# Fitting a nanobody to a RelE/ParE family toxin

A protein surface that mixes greasy side chains, charges and the backbone of a strand poses an awkward chemical problem: a binder must cover the nonpolar parts without leaving polar groups buried and unpartnered. The target here, a type II toxin-antitoxin system RelE/ParE family toxin from Alphaproteobacteria, offered such a mixture. Nothing was measured at the bench, and every structure and outcome below was computed.

Target sequence: MGYRFSEQALNDADALYQSSLDQFGPRAAERYFAFMLNAAQFAADHPLASPERTGSSIPLRVRYFGAHLLVYQTVEGGIVIQRIFHQNQDWFDLL

Starting nanobody (VHH): QVQLVESGGGLVQPGRSLRLSCAASGYILRFVDAAWYRQAPGKQRELVASIDALGSTNYADSVKGRFTISRDNGKNTVYLQMNSLKPEDTAVYYCNVNNGKYWGQGTQVTVSS

Folding the sequences together gives this model.
């Protein structure tokens, strides 16, 4: 099972990577990025492990990593990661 | 807009090497899987090599030990090092990223004496 990023999710990931690089340096940014990718692979391998979120017209699911979360949608053959948010954002309103 | 530009193809003698490059613009390769495919005339496009965002690689049996896929996230580029080339490696080679979402235009590799 595989995952792919939406264009918006790639922009979110880049912003997170750059912020991590600026605040904590390259080694910490690379470790957190690897942590994010392992969470994405877990969600792709177990797409129904997270419950469906209510209040959306499309079925969205969430996988947490560190202080952030992946918002994803199941598709044929895997998942599409739609957004990446900080857990303290009002992320559901930003969809 | 996202663009993938392959380069490094050409005509070479059997036993020689080529290095293909796939440079991305408007797209961040660091976070996605990448792959090289090839298509010979009259044949279906086939997977040659893949590399995930964590650096794990996979190869078609026909190229194992001869070809190496790699990535340079700082240059936003994916490579295919092709050693010990054979006539049966003749094909158009295509770069693919984000598990099939984006494709390059292809670069011709011809192995002939």
């Amino acid at each position: 099972m595989g995952y792919r990023f939406s264009e918006q999710a790639l922009n979110d990931a880049d912003a997170l990577y750059q912020s991590s690089l600026d605040q904590f340096g390259p080694r910490a940014a690379e470790r957190y990025f690897a942590f994010m990718l392992n969470a994405a692979q877990f969600a792709a391998d177990h797409p129904l492990a997270s419950p469906e979120r209510t209040g959306s017209s499309i079925p969205l699911r969430v996988r947490y990593f560190g202080a952030h979360l992946l918002v994803y949608q199941t598709v044929e053959g895997g998942i599409v990661i739609q957004r990446i948010f900080h857990q303290n954002q009002d992320w559901f309103d930003l969809l | 807009q996202v663009q993938l530009v392959e380069s490094g193809g050409g005509l070479v003698q059997p036993g020689r090497s080529l290095r293909l490059s796939c440079a991305a613009s408007g797209y961040i390769l660091r976070f996605v899987d990448a792959a090289w495919y090839r298509q010979a005339p009259g044949k279906q496009r086939e997977l040659v090599a893949s590399i995930d965002a964590l650096g794990s690689t996979n190869y078609a049996d026909s190229v194992k030990g001869r070809f190496t896929i790699s990535r340079d996230n700082g240059k936003n580029t994916v490579y295919l090092q092709m050693n010990s080339l054979k006539p049966e490696d003749t094909a158009v080679y295509y770069c693919n990223v984000n598990n099939g979402k984006y494709w390059g235009q292809g670069t011709q590799v011809t192995v002939s004496s």

Residues are numbered sequentially along each chain, not by an antibody scheme. Each round made substitutions in the reference, the nanobody leading at that point. The first reference was the starting design, which the model could not place reliably on the toxin.

## Position 31 and the surrounding loops

Round 1 made Phe31→Leu in CDR1 and Leu54→Tyr in CDR2. Judged against the reference, the predicted hold on the target was looser. One ring was removed and another added, but with neither design reliably placed, contacts could not explain the result.

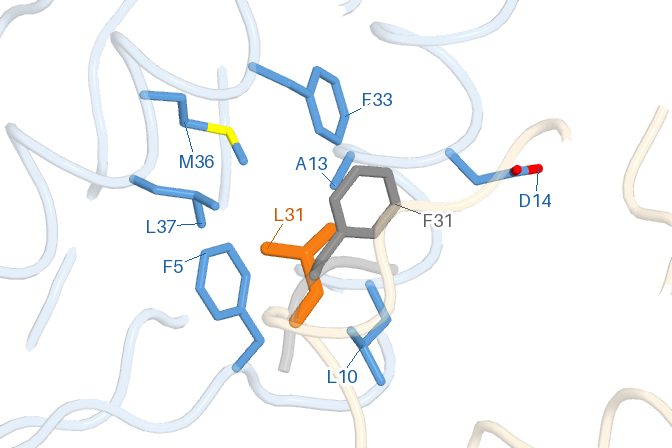
Phe31→Leu with target Phe5, Ala13 and Phe33; in close-ups the old side chain is gray, the new one orange and target residues blue. These views use one predicted model apiece and draw its polar contacts as dashes; a bond that most other predictions lack is treated as absent in the text.

Round 2 paired Leu54→Arg with Asn99→Val in CDR3, and predicted binding deteriorated. CDR2 gained a charge and CDR3 lost an amide, while the binding geometry stayed uncertain.

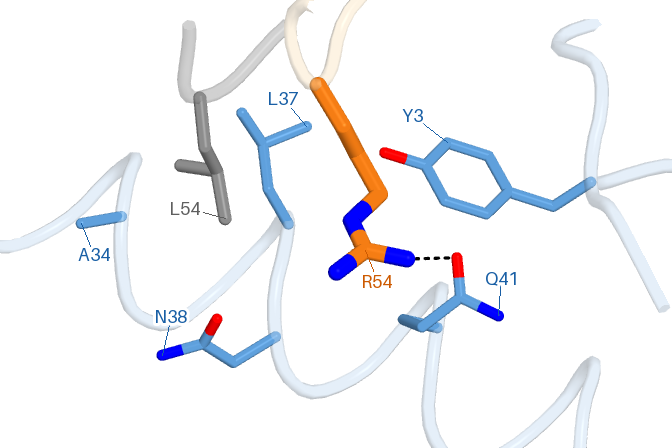
Leu54→Arg with target Ala34, Leu37 and Asn38.

For Tyr27→Phe and Phe31→Asn in round 3, the computed binding outlook was negative. CDR1 lost a hydroxyl at one position and became more polar at the other, with no trustworthy contacts to interpret.

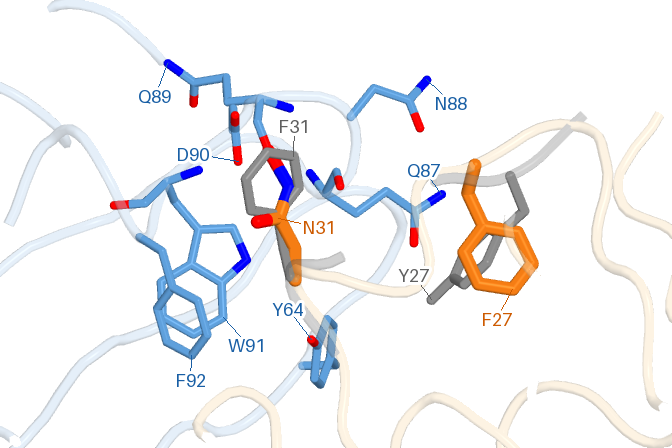
Tyr27→Phe and Phe31→Asn with target Tyr64, Trp91 and Phe92, the old binder overlaid on the new pose.

The change in round 4 was Phe31→Pro, and its modelled effect was a looser hold. Proline restricts a loop's backbone, but no dependable arrangement on the toxin emerged.

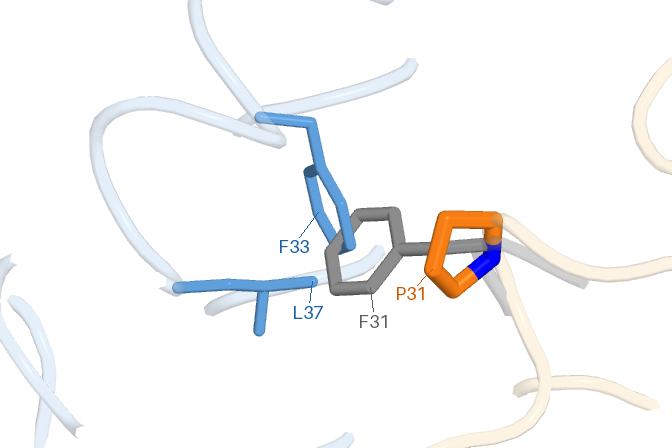
Phe31→Pro with target Phe33 and Leu37, the old binder overlaid on the new pose.

Round 5 tried Phe31→Met with Ala53→Asp. Against the reference, the predicted grip was weaker. A flexible side chain in CDR1 and an acid in CDR2 left the placement unresolved.

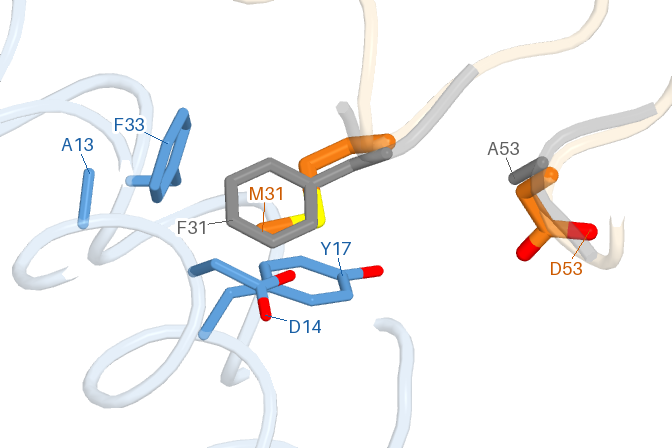
Phe31→Met and Ala53→Asp with target Asp14, Tyr17 and Phe33, the old binder overlaid on the new pose.

The takeaway for Phe31→Tyr and Lys101→Arg in round 6 was that predicted binding declined. These conservative swaps kept the ring and the positive charge, and the pose remained doubtful.

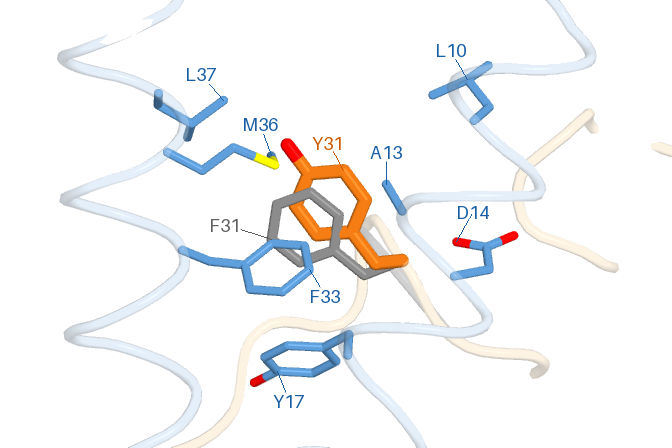
Phe31→Tyr with target Leu10, Tyr17 and Phe33, the old binder overlaid on the new pose.

Round 7 introduced Asp33→Tyr and Asn99→Tyr, with an unfavorable computed outlook for binding. The added aromatic surface found no reliable partner.

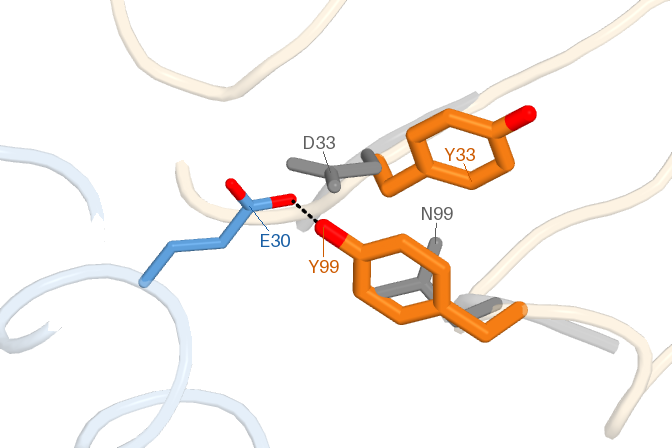
Asp33→Tyr and Asn99→Tyr with target Glu30, the old binder overlaid on the new pose.

Round 8 changed only Asn99→Leu, and the modelled hold loosened. Again there was no credible interface to read, and the starting design remained the reference.

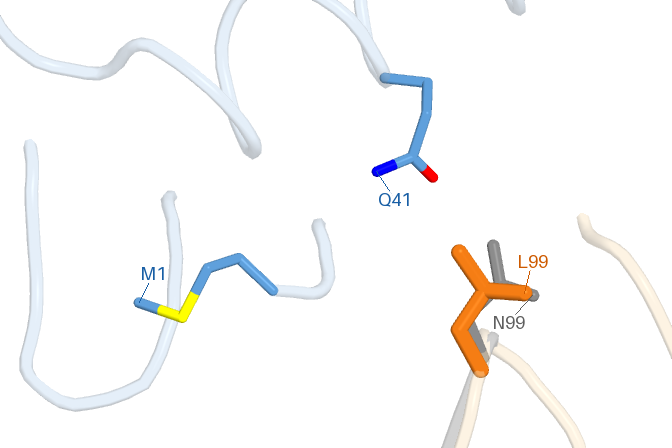
Asn99→Leu with target Met1 and Gln41, the old binder overlaid on the new pose.

Round 9 combined Ile28→Ser with Phe31→Pro. Judged against the reference, the predicted hold was far firmer, and a well-defined complex appeared. Binder Pro31 nestled against target Phe5, Ala13 and Phe33, a nonpolar patch suited to its compact ring, while binder Ser28 grazed target Leu10 and Asp14.

Proline alone had lost ground in round 4, so the serine mattered in this background, perhaps because a small polar residue fitted beside the target's acid more easily than isoleucine. Serine was never tested alone. Both substitutions were carried forward.

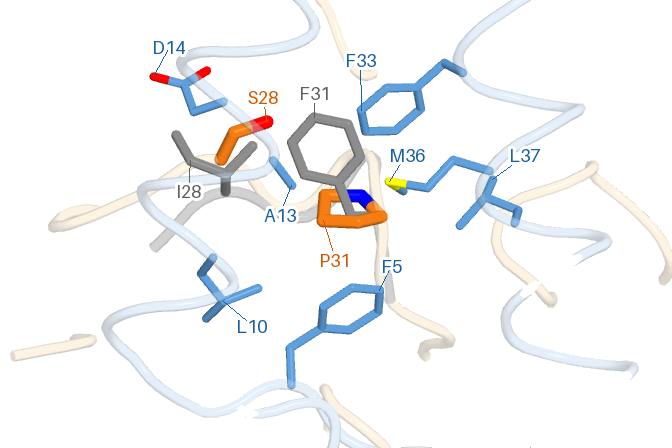
Ile28→Ser and Phe31→Pro with target Phe5, Leu10, Ala13, Asp14 and Phe33.

## The helical face and the neighboring strand

Round 10 made Tyr27→His and Asn98→Ser, and predicted binding deteriorated sharply. Binder His27 kept the tyrosine's contact with target Leu10 and added hydrogen bonds to Glu7 and Asn11. However, binder Asn98 had lain against target Arg4 and hydrogen-bonded to the backbone of Phe5, whereas the shorter serine only brushed Arg4.

Binder Lys101 also came close to the like-charged target Arg4, and binder Pro31 lost touch with target Ala13. Losing the anchor on the strand was a plausible cause of the decline.

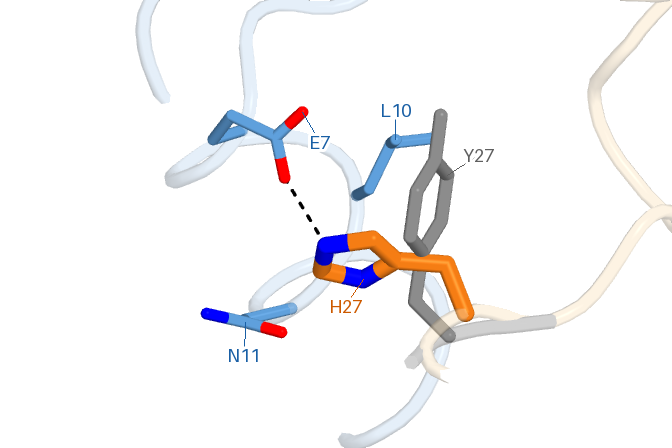
Tyr27→His with target Glu7, Leu10 and Asn11.

For Tyr27→His with Asn99→Leu in round 11, the computed binding outlook was positive. Histidine again added hydrogen bonds to target Glu7 and Asn11, and the backbone of binder Gln1 bonded to that glutamate too. Binder position 99 traded a hydrogen bond to the backbone of target Tyr3 for broader contact along Gly2, Tyr3 and Arg4.

The pair entered the reference, although the credit could not be divided. Histidine's presence in both rounds strengthened the suspicion that Ser98 had caused the previous setback. Leu99, unhelpful in round 8, showed that a substitution must be judged in context.

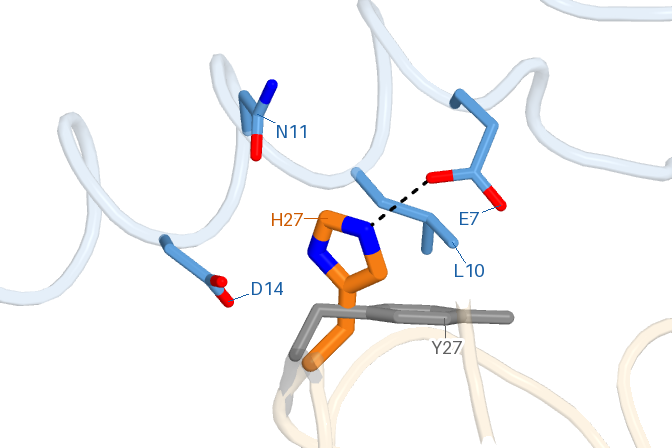
Tyr27→His with target Glu7, Leu10, Asn11 and Asp14.

The changes in round 12 were Ala53→Val and Leu99→Thr, and the modelled hold became much looser. Threonine restored the hydrogen bond to the backbone of target Tyr3 but gave up leucine's broad contact. Binder Val53 still touched target Leu37, yet its neighbor Leu54 lost target Ala34 and Leu37.

Binder Val32 also left target Phe5, and binder Lys101 approached target Arg4. The bulkier valine may have displaced CDR2, though either substitution could have been responsible.

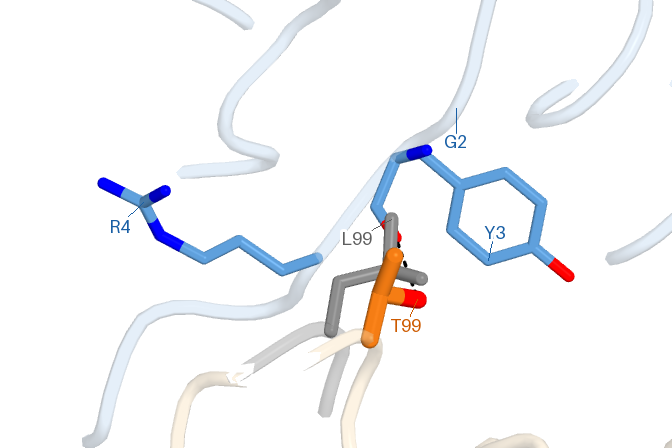
Leu99→Thr with target Gly2, Tyr3 and Arg4.

Round 13 tried Arg30→Asn with Tyr102→Leu. Relative to the reference, the predicted grip was far weaker, and the model could no longer place the nanobody reliably. Binder Arg30 had rested against target Tyr17 and Phe33 while forming a salt bridge with Glu30. Binder Tyr102 had hydrogen-bonded to target Glu7 and covered Leu10. Each had served polar and nonpolar partners at once, which the shorter replacements probably could not do.

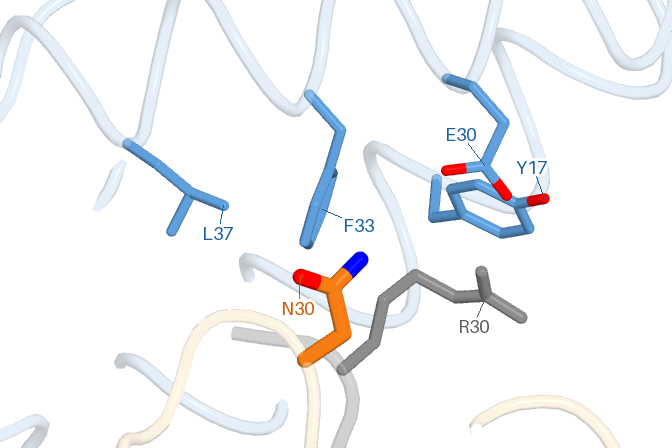
Arg30→Asn with target Tyr17, Glu30 and Phe33, the variant overlaid on the earlier design's pose.

The takeaway for His27→Phe in round 14 was a steep fall in predicted binding. Phenylalanine retained the contact with target Leu10 but could not hydrogen-bond to Glu7 or Asn11. Binder Gln1 and Tyr102 lost their bonds to target Glu7 as well. This single substitution suggested that histidine's polar ring supported a whole network around the glutamate.

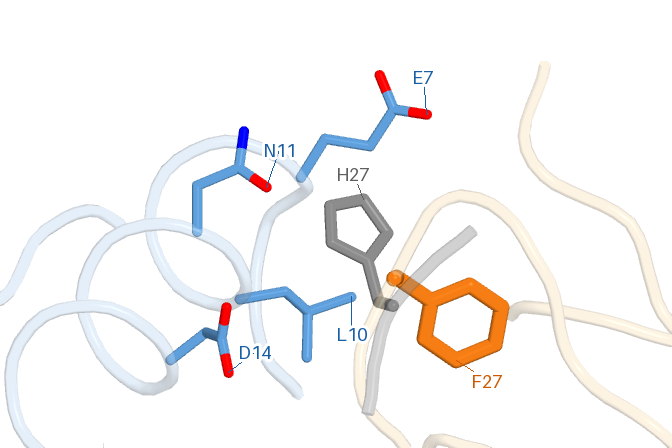
His27→Phe with target Glu7, Leu10 and Asn11.

Round 15 introduced Ser28→Arg and Pro31→Leu, and the computed binding outlook was strongly negative. The well-defined pose dissolved. Binder Ser28 had only skimmed target Asp14, while binder Pro31 had sat against target Phe5, Ala13 and Phe33. Arginine might seem a natural partner for the acid, but two larger residues may have crowded the site or altered the loop's shape.

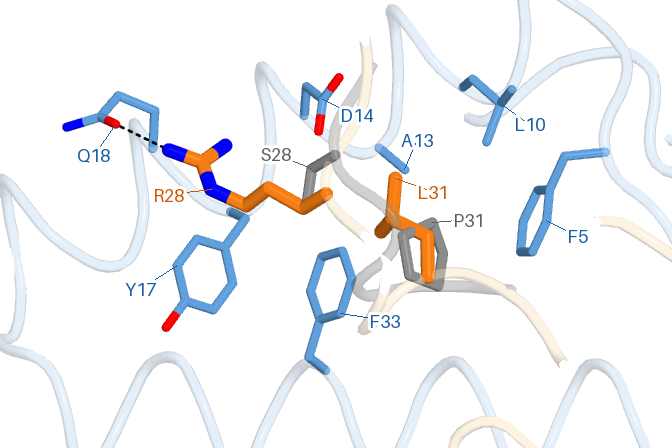
Ser28→Arg and Pro31→Leu with target Phe5, Ala13, Asp14 and Phe33.

## CDR3 between target Arg4 and Glu7

Round 16 changed Lys101→Asp, and the modelled hold tightened. The lysine had made only glancing contact with target Phe5, Ser6 and Glu7, whereas aspartate formed a salt bridge with target Arg4. Reversing the charge apparently turned a potential repulsion, seen in rounds 10 and 12, into an attraction. This variant became the reference.

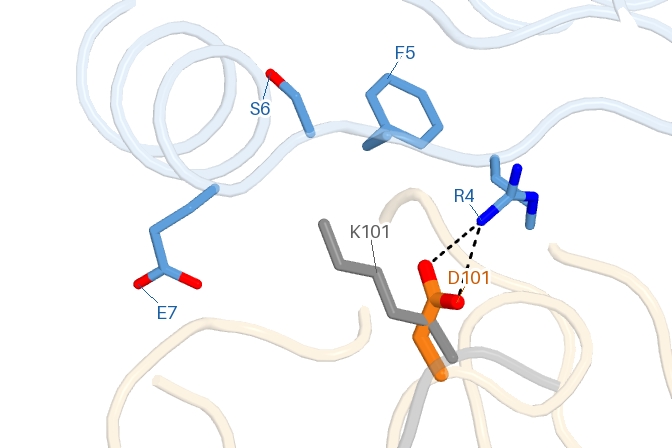
Lys101→Asp with target Arg4, Phe5, Ser6 and Glu7.

Round 17 paired Asp101→Tyr with Tyr102→Leu. Judged against the reference, the predicted hold was much looser. Binder Tyr101 hydrogen-bonded to target Glu7 but forfeited the salt bridge, and binder Leu102 kept neither of the old tyrosine's contacts with target Glu7 and Leu10.

The binder also lost hydrogen bonds from the Gln1 backbone to target Glu7, and from His27 and the Ser28 backbone to target Asp14. Moving the tyrosine along by one position did not seem to replace what had been removed.

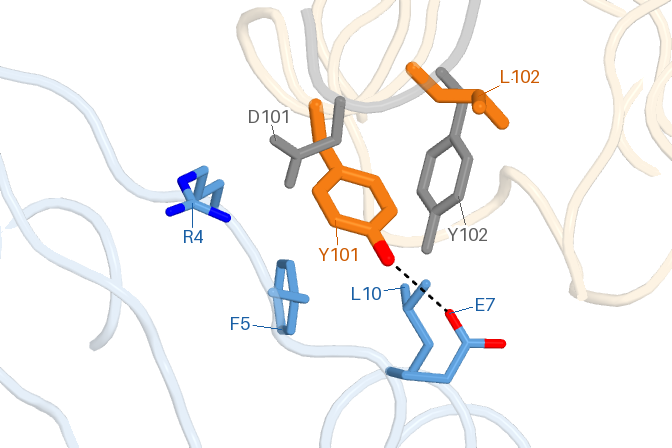
Asp101→Tyr and Tyr102→Leu with target Arg4, Glu7 and Leu10.

With Leu99→Lys and Tyr102→Gly in round 18, predicted binding deteriorated. Lysine still lay along target Tyr3 and Arg4 but lost Gly2, and it brought a positive charge near the arginine. Glycine made no lasting contact in place of the tyrosine's with target Glu7 and Leu10, and binder Val32 lost target Phe5. The two substitutions' effects could not be separated.

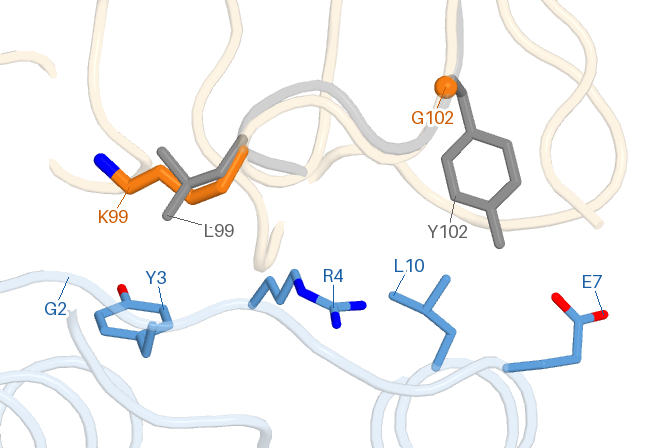
Leu99→Lys and Tyr102→Gly with target Gly2, Tyr3, Arg4, Glu7 and Leu10.

## The whole interface

The best design was the round 16 variant, carrying Tyr27→His, Ile28→Ser, Phe31→Pro, Asn99→Leu and Lys101→Asp. Its interface was modelled with confidence, and it was predicted to bind far better than the starting nanobody.

Final sequence: QVQLVESGGGLVQPGRSLRLSCAASGHSLRPVDAAWYRQAPGKQRELVASIDALGSTNYADSVKGRFTISRDNGKNTVYLQMNSLKPEDTAVYYCNVNLGDYWGQGTQVTVSS

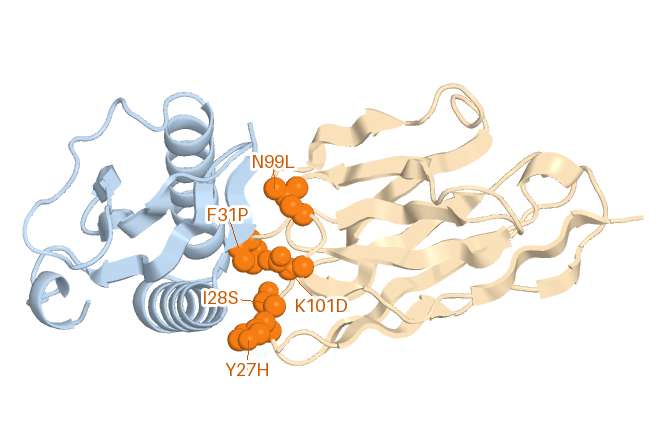
The final complex, with the target pale blue, the binder pale orange and side chains that differ from the start as orange spheres.

Along the helices, the predictions favored a hydrogen-bonding ring at binder position 27, where histidine reached target Glu7, Asn11 and Asp14 while covering Leu10. They favored small Ser28 together with Pro31, the latter against target Phe5 and Phe33. The best design also kept binder Arg30 for target Tyr17, Glu30 and Phe33, Val32 for target Phe5, and Ala53 and Leu54 around target Leu37.

Along the strand, they favored binder Asn98 for the backbone of target Phe5, nonpolar Leu99 over target Gly2 to Arg4, and an acid at binder position 101 facing that arginine. Binder Tyr102 linked target Glu7 and Leu10.

The clearest things to avoid were a purely nonpolar ring at binder position 27 and a positive charge at 101. On the weaker evidence of paired substitutions, the predictions also disfavored enlarging binder residues 28, 31 or 53, and shortening Arg30, Asn98 or Tyr102.